# Substitutions in a nanobody against a SnoaL-like protein

The target was a SnoaL-like protein from *Allonocardiopsis opalescens*.

Target sequence: MMSEFNEAAVHTAVRGWYAALDRHDDVGAVLPYVVDEGFEMHMPEGVFYGRTGFLEWYERVVNTFFDEEHTVERVDVSFLGEETAKVAVRVNWQARVWEPPEPVSSWLGFDARQTWTVVWQDDSVRVRRYVIEGLEAMPGSAPL

Starting nanobody, numbered sequentially: EVQLVESGGGLVQAGGSLRLSCVASGINLNLYIMAWYRQPPGNERDWVATIRIFRTKYADSVKGRFTVSRDNAKNTLYLQMNSLEPEDTATYYCWDVNNNIWGQGTLVTVSS

The predicted pose of the binder on its target:
Amino acid sequence: MMSEFNEAAVHTAVRGWYAALDRHDDVGAVLPYVVDEGFEMHMPEGVFYGRTGFLEWYERVVNTFFDEEHTVERVDVSFLGEETAKVAVRVNWQARVWEPPEPVSSWLGFDARQTWTVVWQDDSVRVRRYVIEGLEAMPGSAPL
Amino acid sequence: EVQLVESGGGLVQAGGSLRLSCVASGINLNLYIMAWYRQPPGNERDWVATIRIFRTKYADSVKGRFTVSRDNAKNTLYLQMNSLEPEDTATYYCWDVNNNIWGQGTLVTVSS
């Protein structure tokens, strides 16, 4: 049976994406979640373009944060055509960061609102545009 | 191979300024937590400053006088040192915190 572009496929891709990020999977295992060309990632620190931008972003993430845990709270899918969808994601992100001269790491906790544009490509859901619309600090979170 | 090379040290009179550079090869230093340390003659290495994506932190002894910055195009970390005091005399090192790589250091001597 061939995979189909439907709401279930999008939910699977969203959860798979965050699970891969939480494990700090090798970048080769994360790349299949994004399009081959035209990727954009709009983060609080700036915009990352294409494969090069994605690799740069991912390297920064895995070298900055540890004990990451994403908890997906809401995924709303709006199909824009046969091969494209807009996805509103609400996700809680927690992690730790350490920096000198601190004797211990700091806890980070944020509630994120995100908008994705996904496409159906090579029988899979792939992210073309990934936008952090907002990040709200949980009580007790250290600053970014 | 990852390497960090500091430069810009020298002799300066008290009240003067210097800018140190730390040039990286083998990594894009913009992607890593970076720090400056200094080692006064005959003493242990002391923390000076740390820089990460959204934050820079400074030791109390240098706050307001020293500034850390990055130049992504040159893959270089800078330490701008103003209002130098004789107590700032030290060998200054940059440190790639994540990879645990140190530069060779650059000597700063502040005379009275």

All structures, gains and setbacks described here were estimated by computation rather than measured.

## I33K

Replacing Ile33 in the binder's CDR1 with lysine had a negative predicted effect relative to the starting design. The isoleucine had only grazed target Trp98, Glu99 and Pro100, yet the variant could not be placed reliably on the target. Despite the nearby glutamate, a long, charged side chain may have been hard to accommodate.

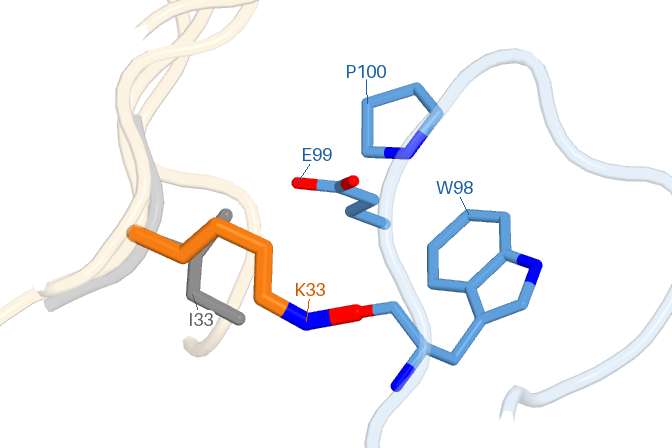
I33K beside target Trp98, Glu99 and Pro100, with the old side chain gray, the new one orange and target residues blue. Dashes in these pictures mark polar contacts in a single prediction; the text counts only contacts that most of the models share.

## I53V

The predicted effect of I53V, in CDR2, was positive, and this variant became the running best. Ile53 had rested against target Glu45 and Arg60, whereas valine kept only the Glu45 contact. Valine retains the branched, nonpolar character with one carbon fewer and may have fitted more easily, although the contacts alone did not explain the gain.

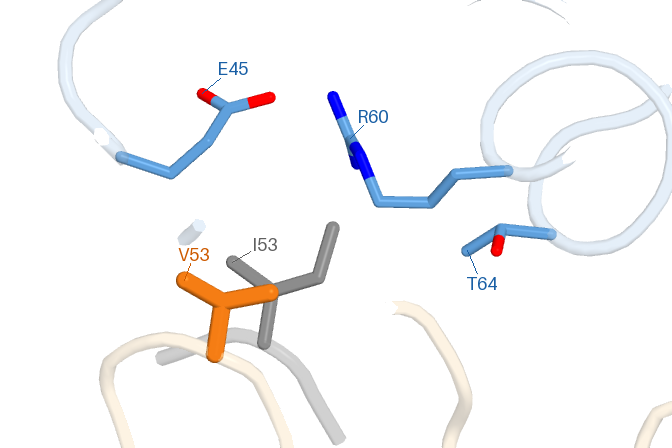
I53V with target Glu45, Arg60 and Thr64.

## N98H

In CDR3, N98H gave a negative predicted effect against the new running best. Binder Asn98 had both touched target Asn63 and hydrogen-bonded to its backbone. Histidine stayed in contact but lost the bond, suggesting that its ring could not reproduce the amide's geometry.

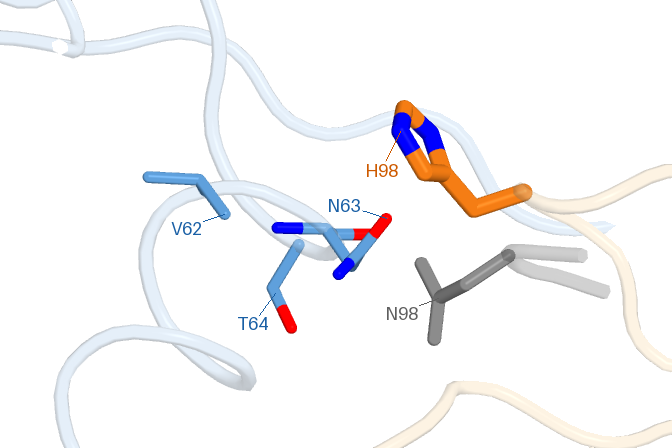
N98H with target Val62, Asn63 and Thr64.

## N98L

Leucine at the same position had a strongly negative predicted effect. No dependable binding arrangement emerged. Leucine is close to asparagine in size, but its side chain cannot hydrogen-bond, which again pointed to the importance of the link to target Asn63.

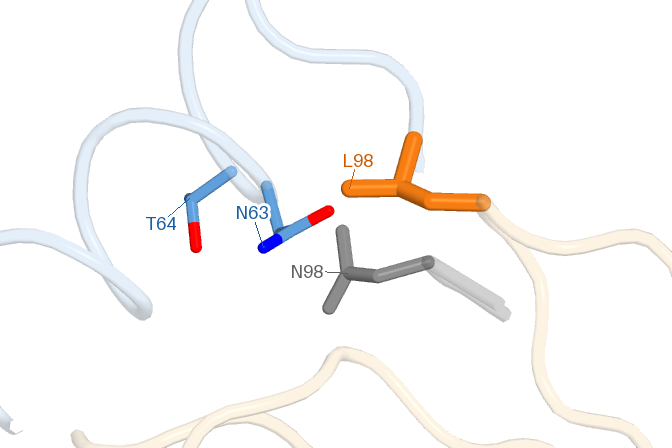
N98L with target Asn63 and Thr64.

## T50N

For T50N, in CDR2, the predicted effect was negative. Like threonine, asparagine lay against target Pro100 and bonded to its backbone, and it added a hydrogen bond to target Glu99. Elsewhere, however, binder Arg52 and Arg55 lost their contacts with target Pro143, and a salt bridge to Glu99 passed from binder Lys57 to Arg55. This rearrangement may have outweighed the extra bond.

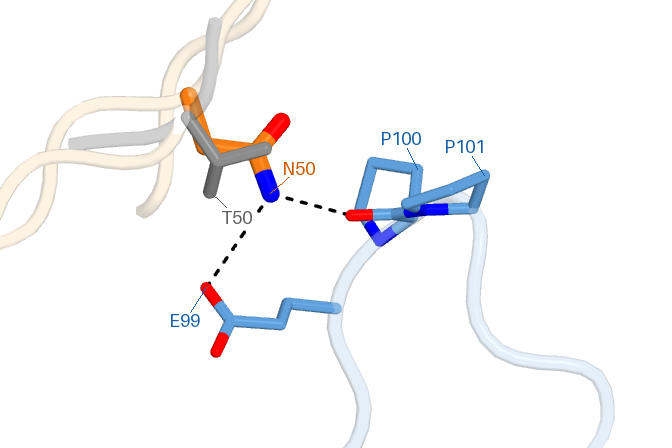
T50N with target Glu99, Pro100 and Pro101.

## R55W

Exchanging CDR2 Arg55 for tryptophan produced a negative predicted effect. The indole kept the contact with target Pro143 and also reached Glu99, while other binder residues gained some packing. However, binder Tyr32 lost its hydrogen bond to target Glu59 and its contact with Asn63, and binder Thr50 no longer lay against target Pro100. The added packing apparently did not repay those losses.

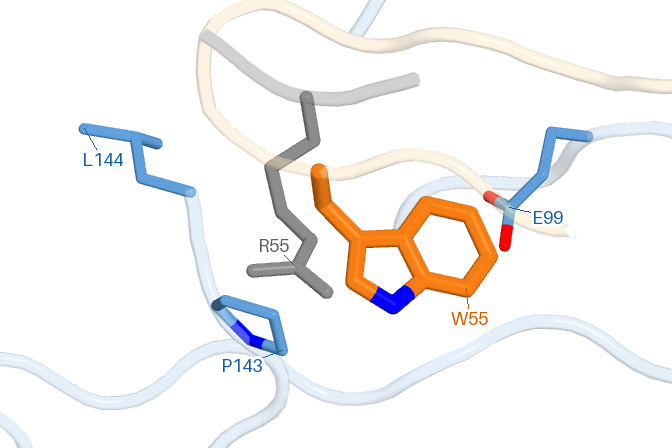
R55W with target Glu99, Pro143 and Leu144.

## R52N

R52N, also in CDR2, had a positive predicted effect and joined I53V in the running best. Arginine had packed and formed a salt bridge with target Glu99 and bonded to the Pro143 backbone; asparagine simply hydrogen-bonded to Glu99. New hydrogen bonds appeared from the binder's Leu31 backbone to target Arg60 and from binder Asn98 to target Thr64. The shorter side chain may have let the other loops settle against the target's helical surface.

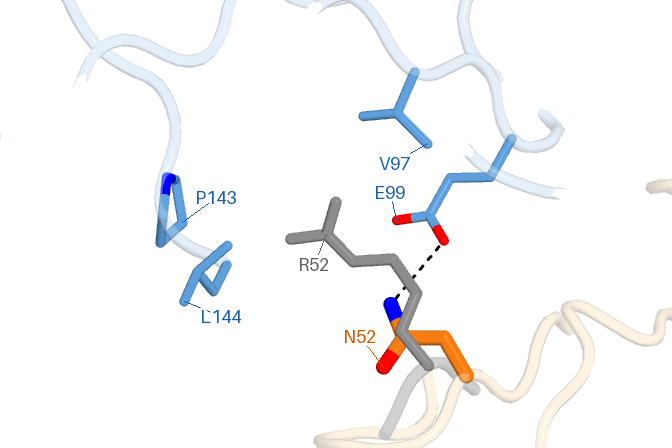
R52N with target Val97, Glu99, Pro143 and Leu144.

## T50S

The predicted effect of trimming binder Thr50 to serine was negative. Serine preserved the hydrogen bond to the target's Pro100 backbone but gave up the packing against Glu99 and Pro100, and binder Tyr32 lost its packing against target Glu59. Threonine's methyl group therefore seemed to contribute alongside its hydroxyl.

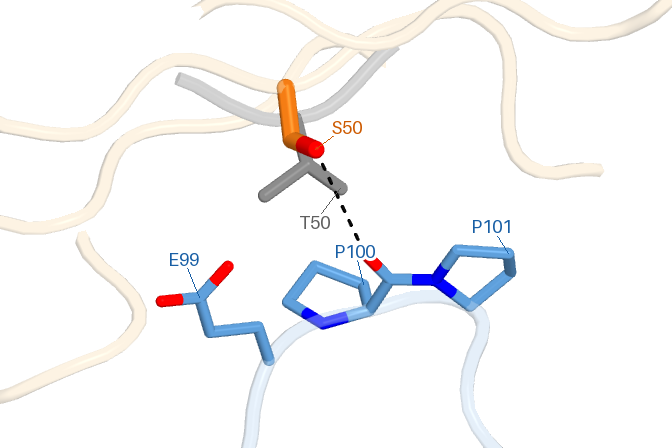
T50S with target Glu99, Pro100 and Pro101.

## L31F/F54V/R55D

Together, L31F in CDR1 and F54V/R55D in CDR2 had a strongly negative predicted effect, leaving no reliable model of the complex. Previously, binder Leu31 had contacted target Phe48, Glu56 and Arg60, binder Phe54 had covered target Pro44, Glu45 and Leu144, and binder Arg55 had bonded to the Leu144 backbone. Crowding at 31, lost aromatic packing at 54 and a negative charge near an acidic surface were all plausible causes, but could not be separated.

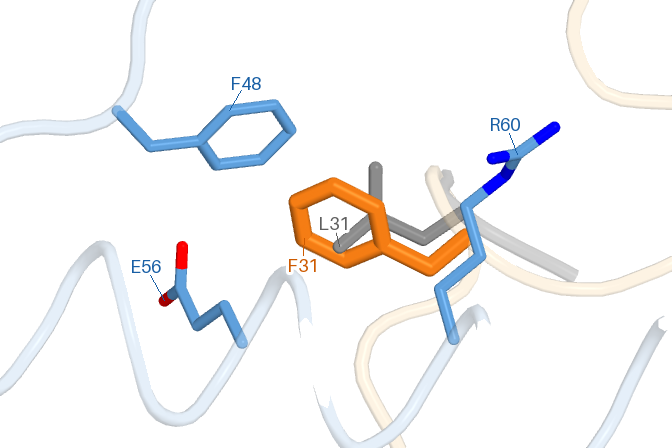
L31F, with the variant laid onto the earlier design's pose, beside target Phe48, Glu56 and Arg60.

## K57W

A large negative predicted effect followed K57W in CDR2. Lysine had formed salt bridges with target Glu99 and Glu102, and with tryptophan the binder's placement became uncertain. A bulky, neutral ring cannot balance those carboxylates, which probably accounted for much of the decline.

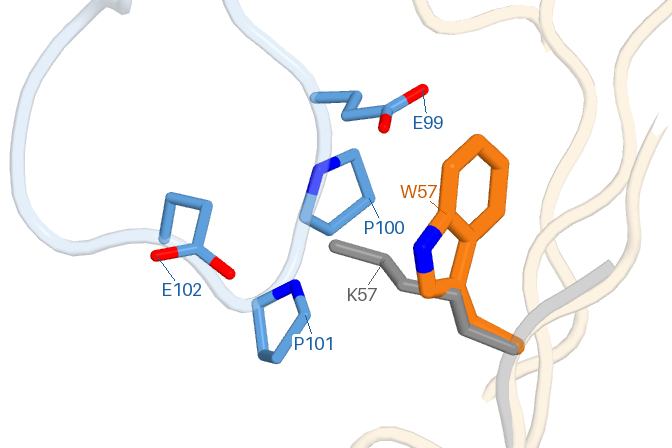
K57W, laid onto the earlier design's pose, with target Glu99, Pro100, Pro101 and Glu102.

## R55L

With R55L, the predicted effect was strongly negative. Binder Arg55 had hydrogen-bonded to the backbone of target Leu144, a residue that leucine scarcely reached. The bond between the binder's Leu31 backbone and target Arg60 also disappeared. Taken with R55W, this suggested that the position needed a long, polar side chain more than a hydrophobic one.

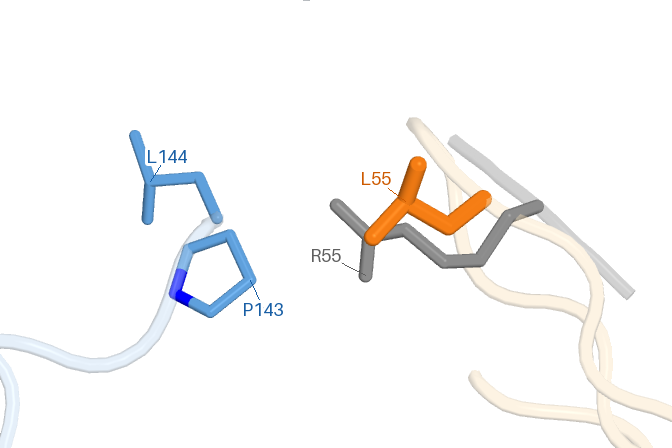
R55L with target Pro143 and Leu144.

## L31I

Changing CDR1 Leu31 to its isomer isoleucine had a negative predicted effect. Packing against target Phe48, Glu56 and Arg60 persisted, but the residue's backbone hydrogen bond to Arg60 was lost without replacement. The altered shape may have loosened the main chain's attachment to the helix.

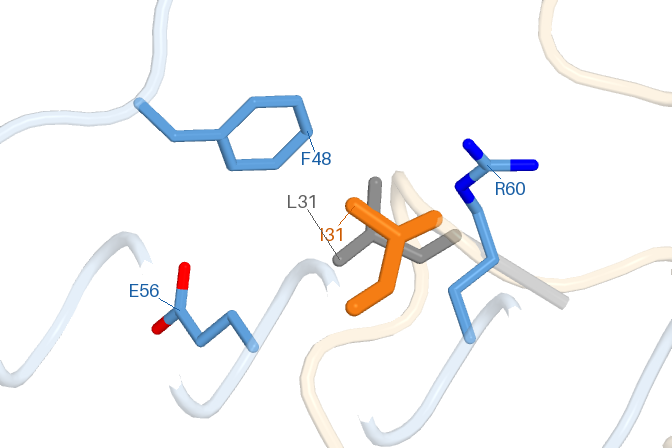
L31I with target Phe48, Glu56 and Arg60.

## L31V/Y32V/N52R

The combination L31V/Y32V/N52R had a positive predicted effect and became the running best, retaining I53V while reversing R52N. Binder Val31 lay against target Glu56, Glu59 and Arg60, no longer touching Phe48, and its backbone bonded to Asn63 instead of Arg60. The binder's Asn30 backbone took up a bond to Arg60, which binder Val53 now also touched. Binder Val32 gave up tyrosine's interactions with target Glu59 and only brushed Asn63.

In CDR2, the restored Arg52 formed a salt bridge with target Glu99 and contacted target Val97, while binder Arg55 traded its hydrogen bond to target Leu144 for packing. Smaller CDR1 side chains may have allowed backbone bonding to the helix to coexist with the Arg52 salt bridge, but no substitution could be credited individually.

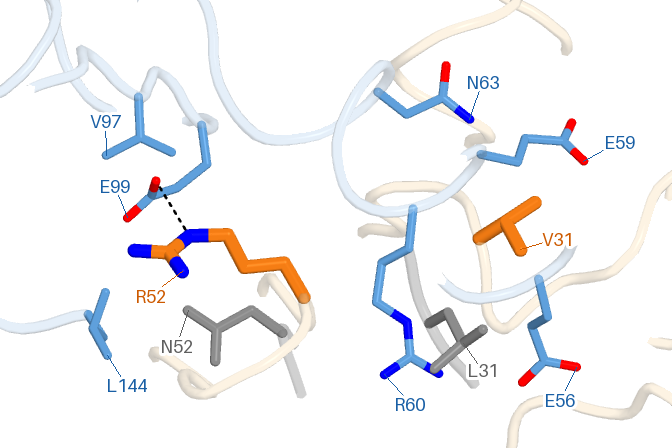
L31V and N52R with target Glu56, Glu59, Arg60, Asn63, Val97, Glu99 and Leu144.

## V32L/A35W/F54L

The predicted effect of V32L/A35W/F54L was strongly negative. The variant had no trustworthy position on the target. Beforehand, CDR1 Val32 and Ala35 had lightly touched target Asn63 and Pro100, respectively, and binder Phe54 had rested on target Pro44, Glu45 and Leu144. Tryptophan may have overfilled the space at 35, or the ring at 54 may have been missed, but neither change was tested alone.

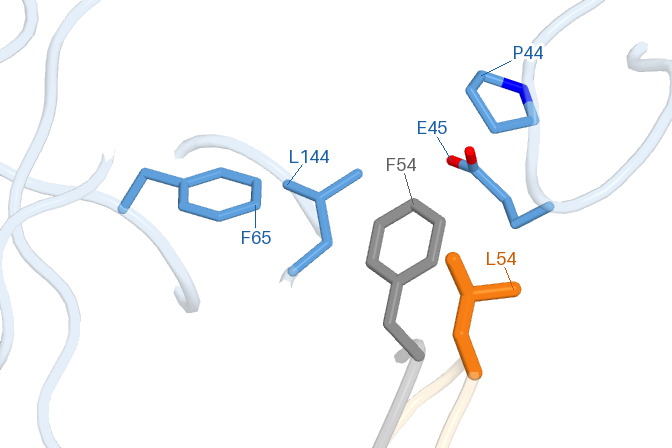
F54L, with the variant laid onto the earlier design's pose, beside target Pro44, Glu45, Phe65 and Leu144.

## N98L on the L31V/Y32V/I53V background

Repeated on the updated running best, N98L again had a strongly negative predicted effect. Leucine touched target Asn63 without bonding to its backbone, and binder Val31 also lost its bond to Asn63. Gains elsewhere, including a bond from binder Arg52 to the target's Pro143 backbone, did not compensate. Hydrogen bonding around Asn63 thus appeared hard to replace.

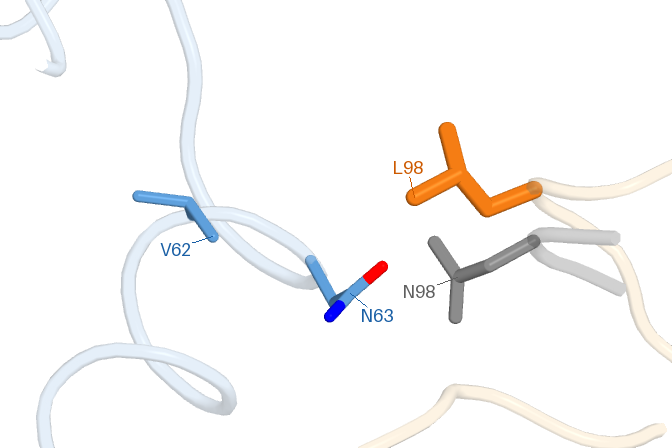
N98L with target Val62 and Asn63.

## L31V/Y32V/I53V and the target's preferences

The best design overall carried L31V/Y32V/I53V, and its predicted effect relative to the start was strongly positive, with a confidently modelled interface.

Final sequence: EVQLVESGGGLVQAGGSLRLSCVASGINLNVVIMAWYRQPPGNERDWVATIRVFRTKYADSVKGRFTVSRDNAKNTLYLQMNSLEPEDTATYYCWDVNNNIWGQGTLVTVSS

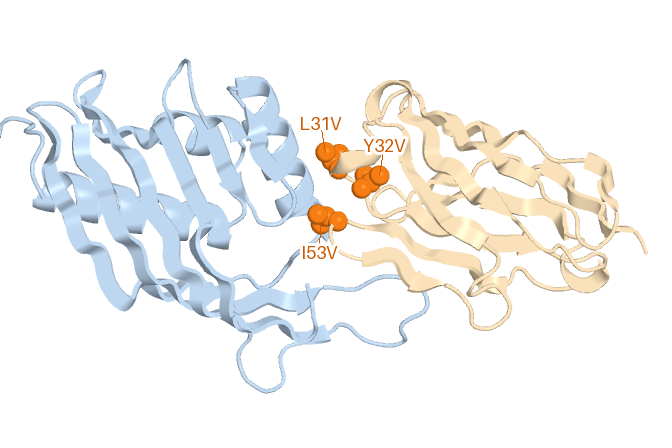
The whole final complex, with the target pale blue, the binder pale orange and the L31V/Y32V/I53V side chains as orange spheres.

Along the target's Trp98–Glu102 loop, the predictions favored nonpolar packing combined with positive charge. Binder Trp47, Trp95 and Val97, which were never varied, gathered around target Pro100, where binder Thr50 outperformed both serine and asparagine. Binder Arg52, Arg55 and Lys57 paired with target Glu99, and Lys57 also reached Glu102, although asparagine had been preferred at 52 before CDR1 changed.

On the helical surface, the predictions favored binder Asn98 bonding to the target's Asn63 backbone, a compact valine at 53, and valines at 31 and 32 in combination with Arg52. Binder Phe54 supplied aromatic packing against target Pro44, Glu45 and Leu144, though its contribution was never isolated. The predictions argued against lysine at 33, isoleucine at 31, hydrophobic replacements at 55 or 57, and giving up the amide at 98.